Side-chain choices in a minibinder against an Actinomycetes cyclase

The starting design is a 65-residue minibinder whose three helices sit against a largely helical patch of its target, a cyclase from Actinomycetes. Nothing here is measured in a laboratory: structures and binding effects alike are computed.

The target sequence is: MTTLITRHRVRDYEQWHNAFAGHQDNRRAHGATGHRIYRDGNDITVLTHFPDRRSVDEFLADPALANVVAVAGFVDPPVTVICDDADSQTY

The starting binder is: SKMTRKELKAEMRKLFDKFGRKMGLSPEEADGIFEFFFSKFERNGESNERFEDYVRRFYDMHLKN

Folding the sequences together gives this model.
């Protein structure tokens, strides 16, 4: 499993979240199986789970993504990291 | 297509500038979005053919009336 980590500061959480939520079908079309959102105020971190790196690359290269980035209200350009599963534990 | 990488970058920038105006973005916001997506193609070493395909698909999806 490959995780796309996206970090960005936004002007308004609800504005960003509406844009993000509206893109869910496109994430699923590229094989995404879920996400987890973390906040530090308006500094947002999203973990999105994909089957492999190719799926992430195709998702990021989909022109449909530009609409989301345009309306989400980013203060700064998003930063992305692509990584593989290593370990997970619940306590 | 016979466009060079430099010509493709210029074309993509023009499309993102037009898209940004359509979406009500400042020139600075549009430039930031352009750089985010363009850096993806440079980082991945994408062929000119994939780049041209992206430019065409972007135009058809966002700018074609």
């Amino acid at each position: 499993m490959t995780t796309l980590i996206t970090r960005h500061r936004v002007r308004d959480y609800e504005q960003w979240h509406n844009a993000f939520a509206g893109h869910q079908d496109n994430r699923r079309a590229h094989g995404a199986t879920g996400h987890r959102i973390y906040r530090d105020g308006n500094d947002i971190t999203v973990l999105t789970h994909f089957p492999d790196r190719r799926s992430v690359d195709e998702f990021l290269a989909d022109p449909a993504l530009a609409n989301v980035v345009a309306v989400a209200g980013f203060v700064d350009p998003p930063v992305t990291v692509i990584c593989d599963d290593a370990d997970s534990q619940t306590y | 297509s016979k466009m060079t990488r430099k010509e493709l970058k210029a074309e993509m920038r023009k499309l993102f500038d037009k898209f940004g105006r359509k979406m009500g973005l400042s020139p600075e916001e549009a430039d930031g979005i352009f750089e985010f997506f363009f850096s993806k193609f440079e980082r991945n070493g994408e062929s000119n053919e994939r780049f041209e395909d992206y430019v065409r698909r972007f135009y058809d999806m966002h700018l074609k009336n």

The binder's F19, M23, L25, I33 and F37 cover a nonpolar stretch formed by target L65, A66, V69 and A70. Along binder helix 3, Y54, R57, F58, M61 and H62 gather around target P63. Binder F36 reaches target P78 and T80, and binder K40 rests on target L60. Salt bridges join binder E29 and R50 to target R11 and E58, respectively.

Each candidate carries substitutions in the binder and is compared with the reference, the best design so far.

What happens with R57K and F58L, in helix 3, where both original residues touch target P63 and the phenylalanine also meets A66? The candidate ranks far worse, and no reliable bound pose emerges. Smaller side chains may cover the proline less well, but the two effects cannot be separated.

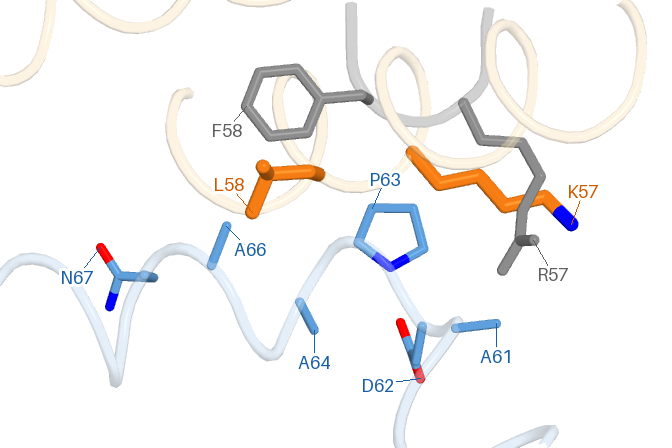
R57K and F58L are overlaid on the earlier pose near target P63 and A66, with old side chains gray, new ones orange and target residues blue. These views use one predicted model apiece and draw its polar contacts as dashes; the description keeps to bonds found in a majority of the models.

What if R57K, beside target P63, is paired with H62N, replacing a histidine that hydrogen-bonds to that proline's backbone? This pair is expected to reduce affinity greatly. Asparagine keeps the hydrogen bond, while lysine only grazes the proline. Lost arginine packing is a plausible cause, though neither substitution is tested alone.

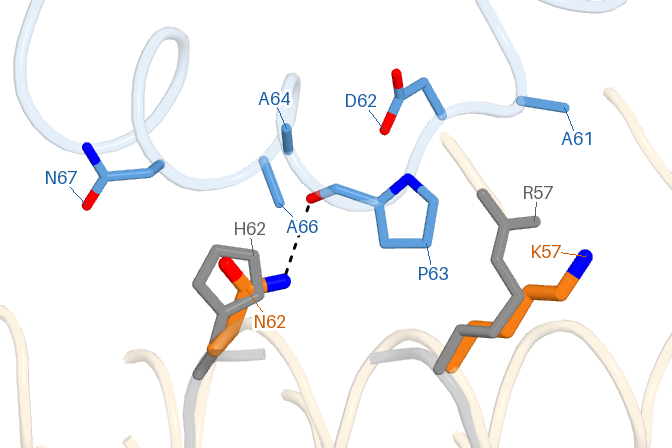
R57K and H62N are shown beside target A61, P63 and A64.

How does F37Y fare, adding a hydroxyl to the helix 2 ring that lies on target L65, A66 and V69? The modelled interface deteriorates sharply. Tyrosine keeps the first two contacts and hydrogen-bonds to the backbone of target A66, but loses V69. Accommodating a polar group probably shifts the ring away from a good nonpolar fit.

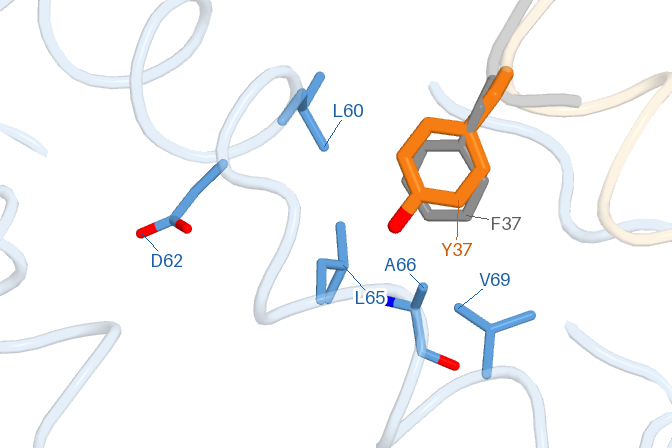
F37Y is shown with target L65, A66 and V69.

What does F36W do in helix 2, where phenylalanine rests against target P78 and T80? The candidate is inferior by the score. Tryptophan retains both contacts, reaches target L65 and V69, and hydrogen-bonds to the backbone of P78. These contacts do not explain the result, a reminder that touching more of the target need not mean fitting it better.

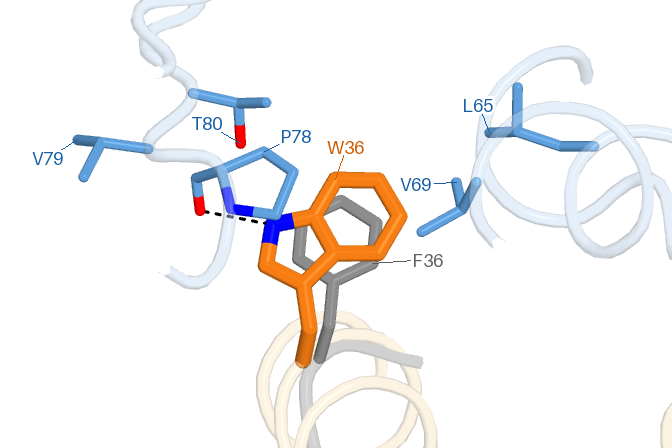
F36W is shown among target L65, V69, P78 and T80.

How does R57W turn out, putting an aromatic ring in place of the helix 3 arginine against target P63? It ranks far worse, and the binder can no longer be placed with confidence. Since this substitution stands alone, the position evidently matters. A rigid, bulky ring may be unable to follow the surface as arginine's flexible chain does.

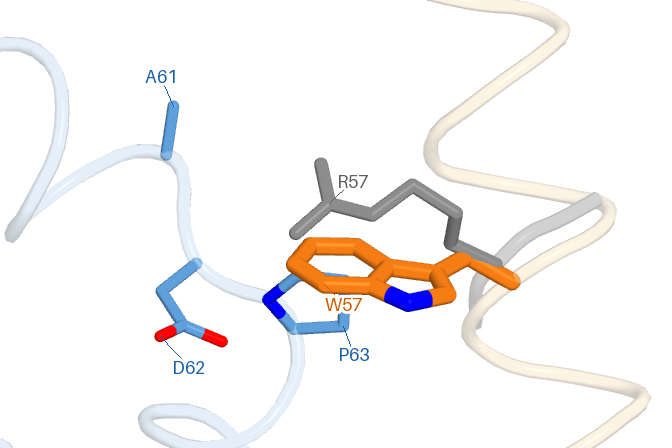
R57W is overlaid on the earlier pose beside target A61, D62 and P63.

What follows from K40T and N44R in helix 2, where lysine lies on target L60 and asparagine just brushes target D57? The modelled interface improves, and both substitutions enter the reference. Threonine keeps the leucine contact, while arginine lies against the aspartate and forms a salt bridge with it. Elsewhere, binder F41 meets target A61, binder R57 hydrogen-bonds to that alanine's backbone, and binder H62 settles against target P63. The new charge pair is a likely contributor, although the credit belongs to the two substitutions jointly.

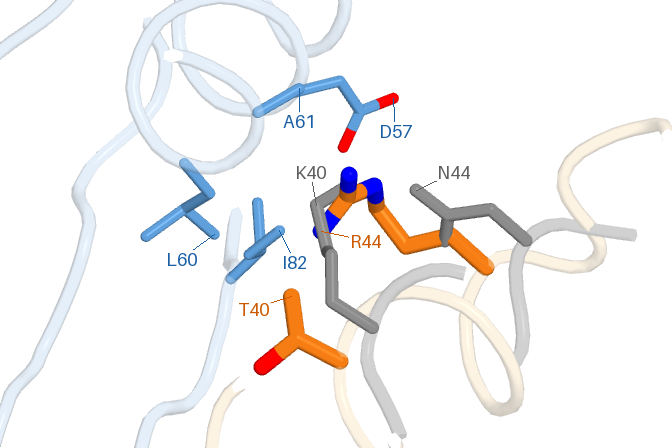
K40T and N44R are shown with target D57, L60, A61 and I82.

What is the effect of R43Q, given that this helix 2 arginine hydrogen-bonds to target T80 in the new reference? The ranking is about the same, and the reference keeps arginine. Glutamine hardly reaches the threonine, which suggests that the hydrogen bond contributes little.

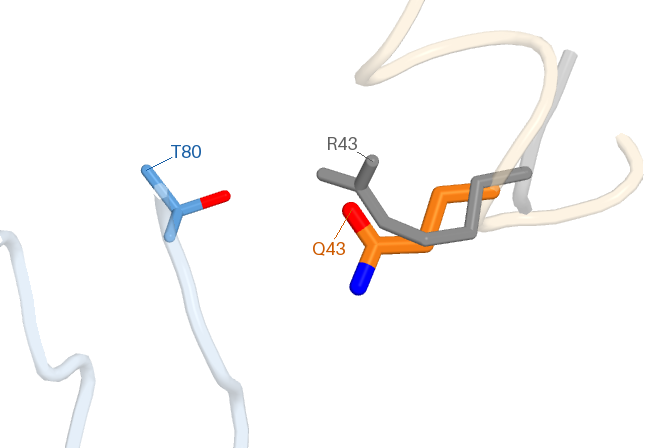
R43Q is shown next to target T80.

What about F36R, which puts a charged chain where the helix 2 ring meets target P78 and T80? The candidate is far inferior by the score and has no dependable pose. Arginine is presumably a poor replacement for a flat, nonpolar face against proline, and its charge is costly to shield from water.

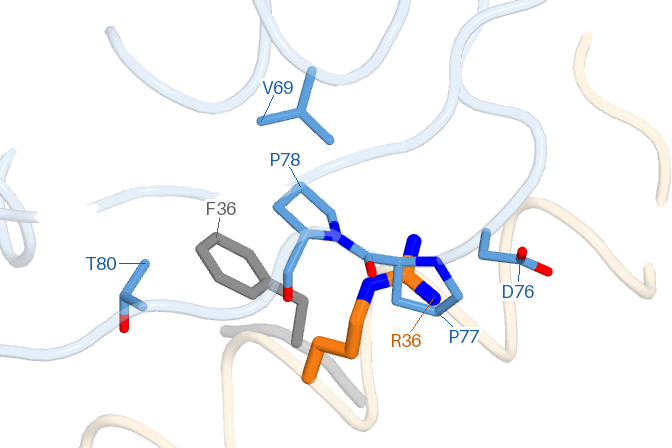
F36R is overlaid on the earlier pose near target V69, P78 and T80.

How do F58I and H62Q fare in helix 3, where phenylalanine covers target P63 and A66, and histidine both touches the proline and bonds to its backbone? Together they are expected to reduce affinity severely. The pose is too uncertain to assign new contacts. Removing two rings from around the proline may undo the packing there, but either substitution could be responsible.

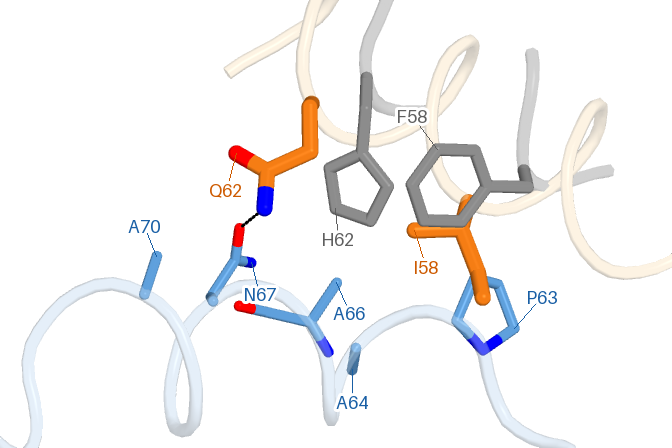
F58I and H62Q are shown near target P63, A66 and N67.

What comes of E11L, at a helix 1 position with no lasting target contact? The candidate ranks better and becomes the reference. Leucine makes no lasting contact either, and the only new feature, binder E46 approaching the like-charged target D57, does not explain a gain. Leucine favors helices and might stabilize the binder's own fold, but that is conjecture.

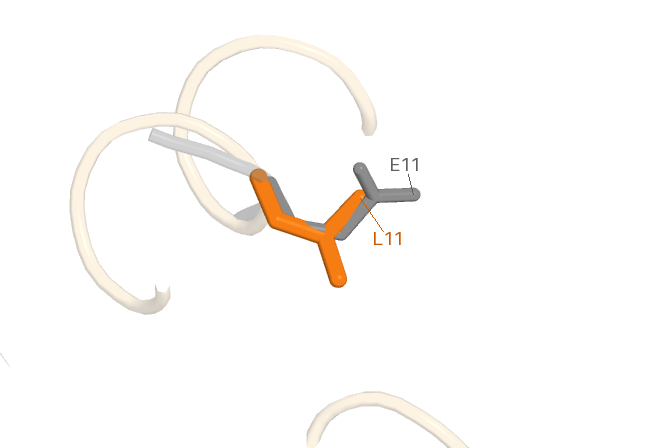
E11L is shown with no target residue close enough to draw.

What happens when R43V replaces the helix 2 arginine bonded to target T80? The modelled interface deteriorates. Valine has no steady hold on the target, although binder T40 regains contact with target L60. Because glutamine gives up the same hydrogen bond at no evident cost, the likelier problem is valine itself, whose branching near the backbone suits helices poorly.

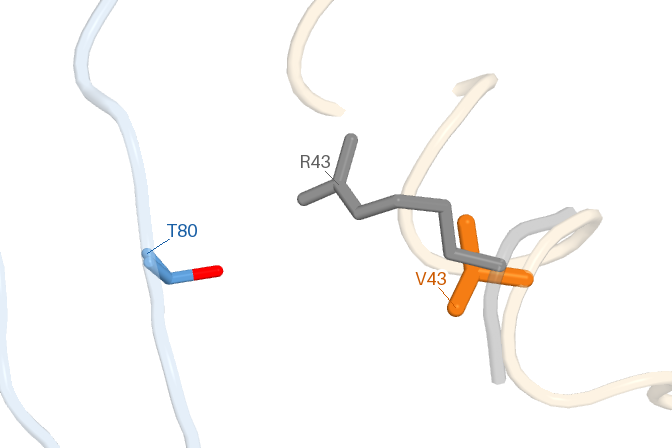
R43V is shown beside target T80.

How does the charge reversal R44E play out in helix 2, where arginine now pairs with target D57 and leans on target I82? It is expected to reduce affinity. Glutamate keeps neither contact, and binder R43 loses its bond to target T80. Binder R50 gains a hydrogen bond to the backbone of target D57 and binder E46 is no longer close to that aspartate, apparently without making up the loss. The result supports placing a positive side chain opposite this acidic residue.

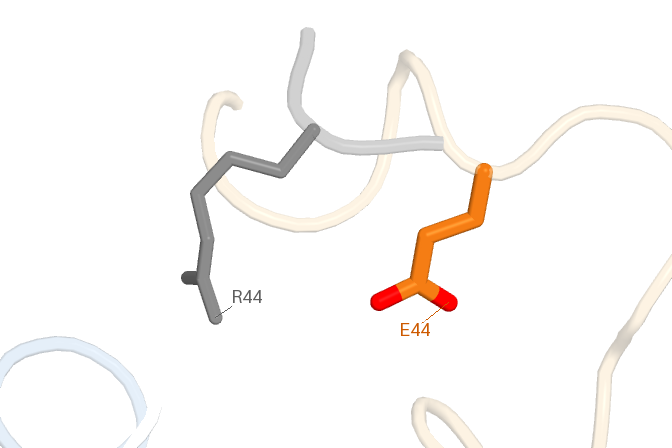
R44E is shown with the old binder overlaid on the new pose and no target residue close enough to draw.

What does H62F do in helix 3, where histidine touches target P63 and hydrogen-bonds to its backbone? The candidate ranks worse. Phenylalanine spreads across target P63, A66 and N67, but its side chain cannot form the hydrogen bond. The broader packing seems to be worth less than that one polar link.

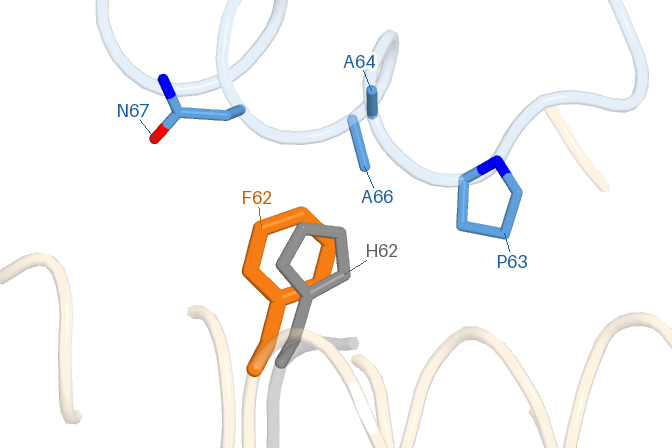
H62F is shown with target P63, A66 and N67.

What results from combining I33K, at the helix 2 isoleucine on target V69 and A70, with H62R, at the histidine bonded to target P63? The modelled interface deteriorates badly, leaving no trustworthy pose. A charged lysine facing valine and alanine is chemically unfavorable, and arginine may not reproduce histidine's geometry, but their shares of the loss are unknown.

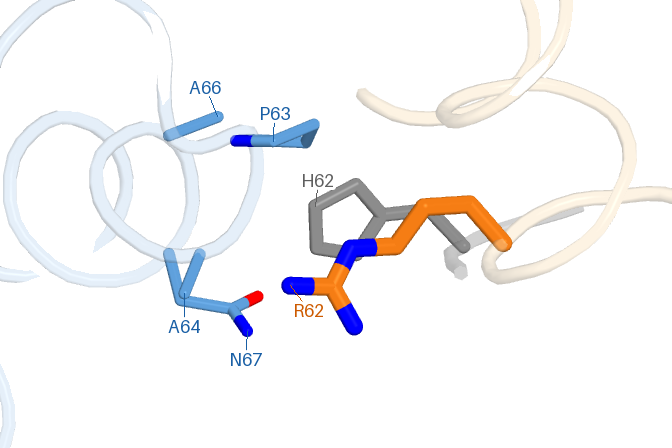
H62R is overlaid on the earlier pose near target P63, A64, A66 and N67.

How does D17K fare, reversing the charge of a helix 1 residue that has no persistent contact with the target? The candidate is superior by the score and takes over as the reference. Lysine also makes no persistent contact, so the interface offers no direct explanation. A more positive binder may suit a site bearing target D57, E58 and D62, or the effect may lie within the binder.

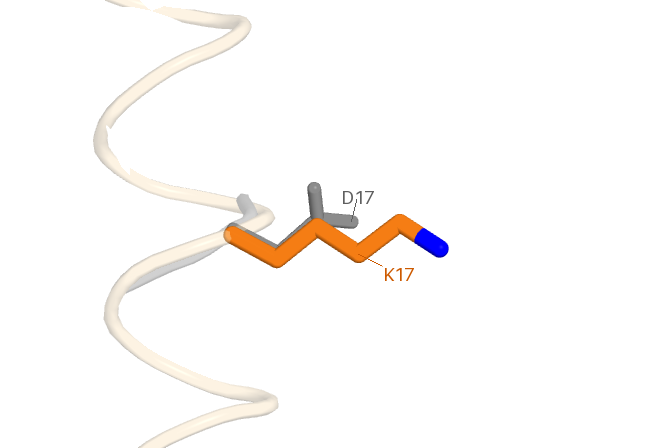
D17K is shown with no target residue near enough to include.

What happens with R43S, a small polar residue in place of the helix 2 arginine that bonds to target T80? Predicted affinity is essentially unchanged, and the reference stays. Serine, like valine, has no steady target contact, yet it is tolerated. This strengthens the inference that valine's shape or nonpolar character causes its penalty.

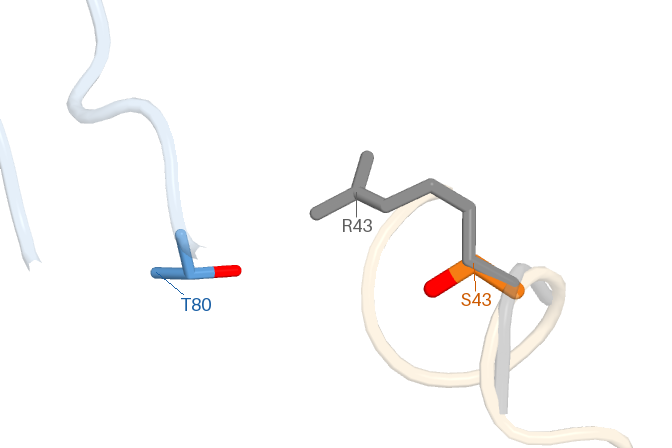
R43S is shown near target T80.

What does F37I do, exchanging the helix 2 ring on target L65, A66 and V69 for a branched nonpolar chain? It ranks far worse. Isoleucine makes no stable contact with the target. Nearby contacts also shift: binder F41 leaves target L60 as binder T40 meets it, and binder R44 moves its packing from target I82 to D57. Nonpolar character alone appears insufficient without phenylalanine's reach and flat shape.

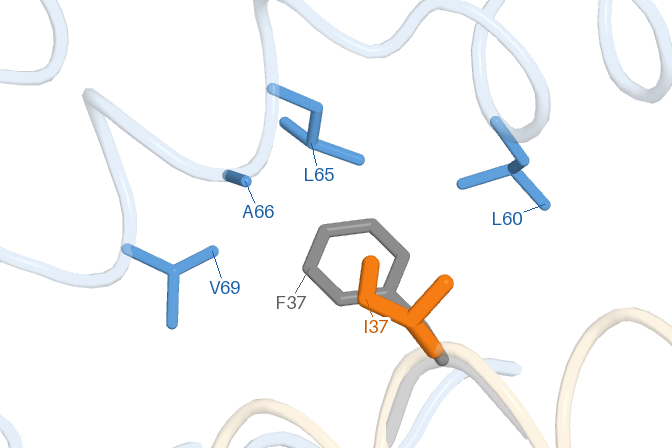
F37I is shown with target L60, L65, A66 and V69.

The best design overall carries E11L, D17K, K40T and N44R. It ranks far better than the start, and its interface is predicted with confidence.

Its sequence is: SKMTRKELKALMRKLFKKFGRKMGLSPEEADGIFEFFFSTFERRGESNERFEDYVRRFYDMHLKN

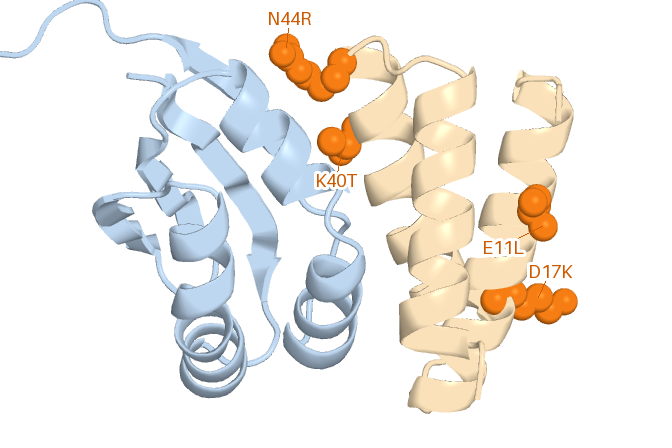
The whole final complex is shown with the target pale blue, the binder pale orange and the side chains that differ from the start as orange spheres.

Against this target, the predictions favor a closely fitted nonpolar core. Binder position 37 prefers phenylalanine over tyrosine or isoleucine against target L65, A66 and V69, and position 36 prefers it over tryptophan or arginine against target P78 and T80. Around target P63, the favored binder residues are R57 and H62, which combine packing with hydrogen bonds to the target backbone. Binder I33 and F58 also look worth keeping, although they are changed only alongside other residues. The contacts of binder F19, M23, L25, E29, F41, R50, Y54 and M61 appear in the final model but go untested.

Beside that core, the predictions favor arginine at binder position 44, opposite target D57, with T40 as its accompanying substitution. Binder position 43 accepts the polar residues arginine, glutamine and serine, while L11 and K17 help without steady target contact. The changes to avoid are a negative charge at 44, valine at 43, charged residues on the nonpolar face, and bulkier rings that add contacts to positions already well fitted.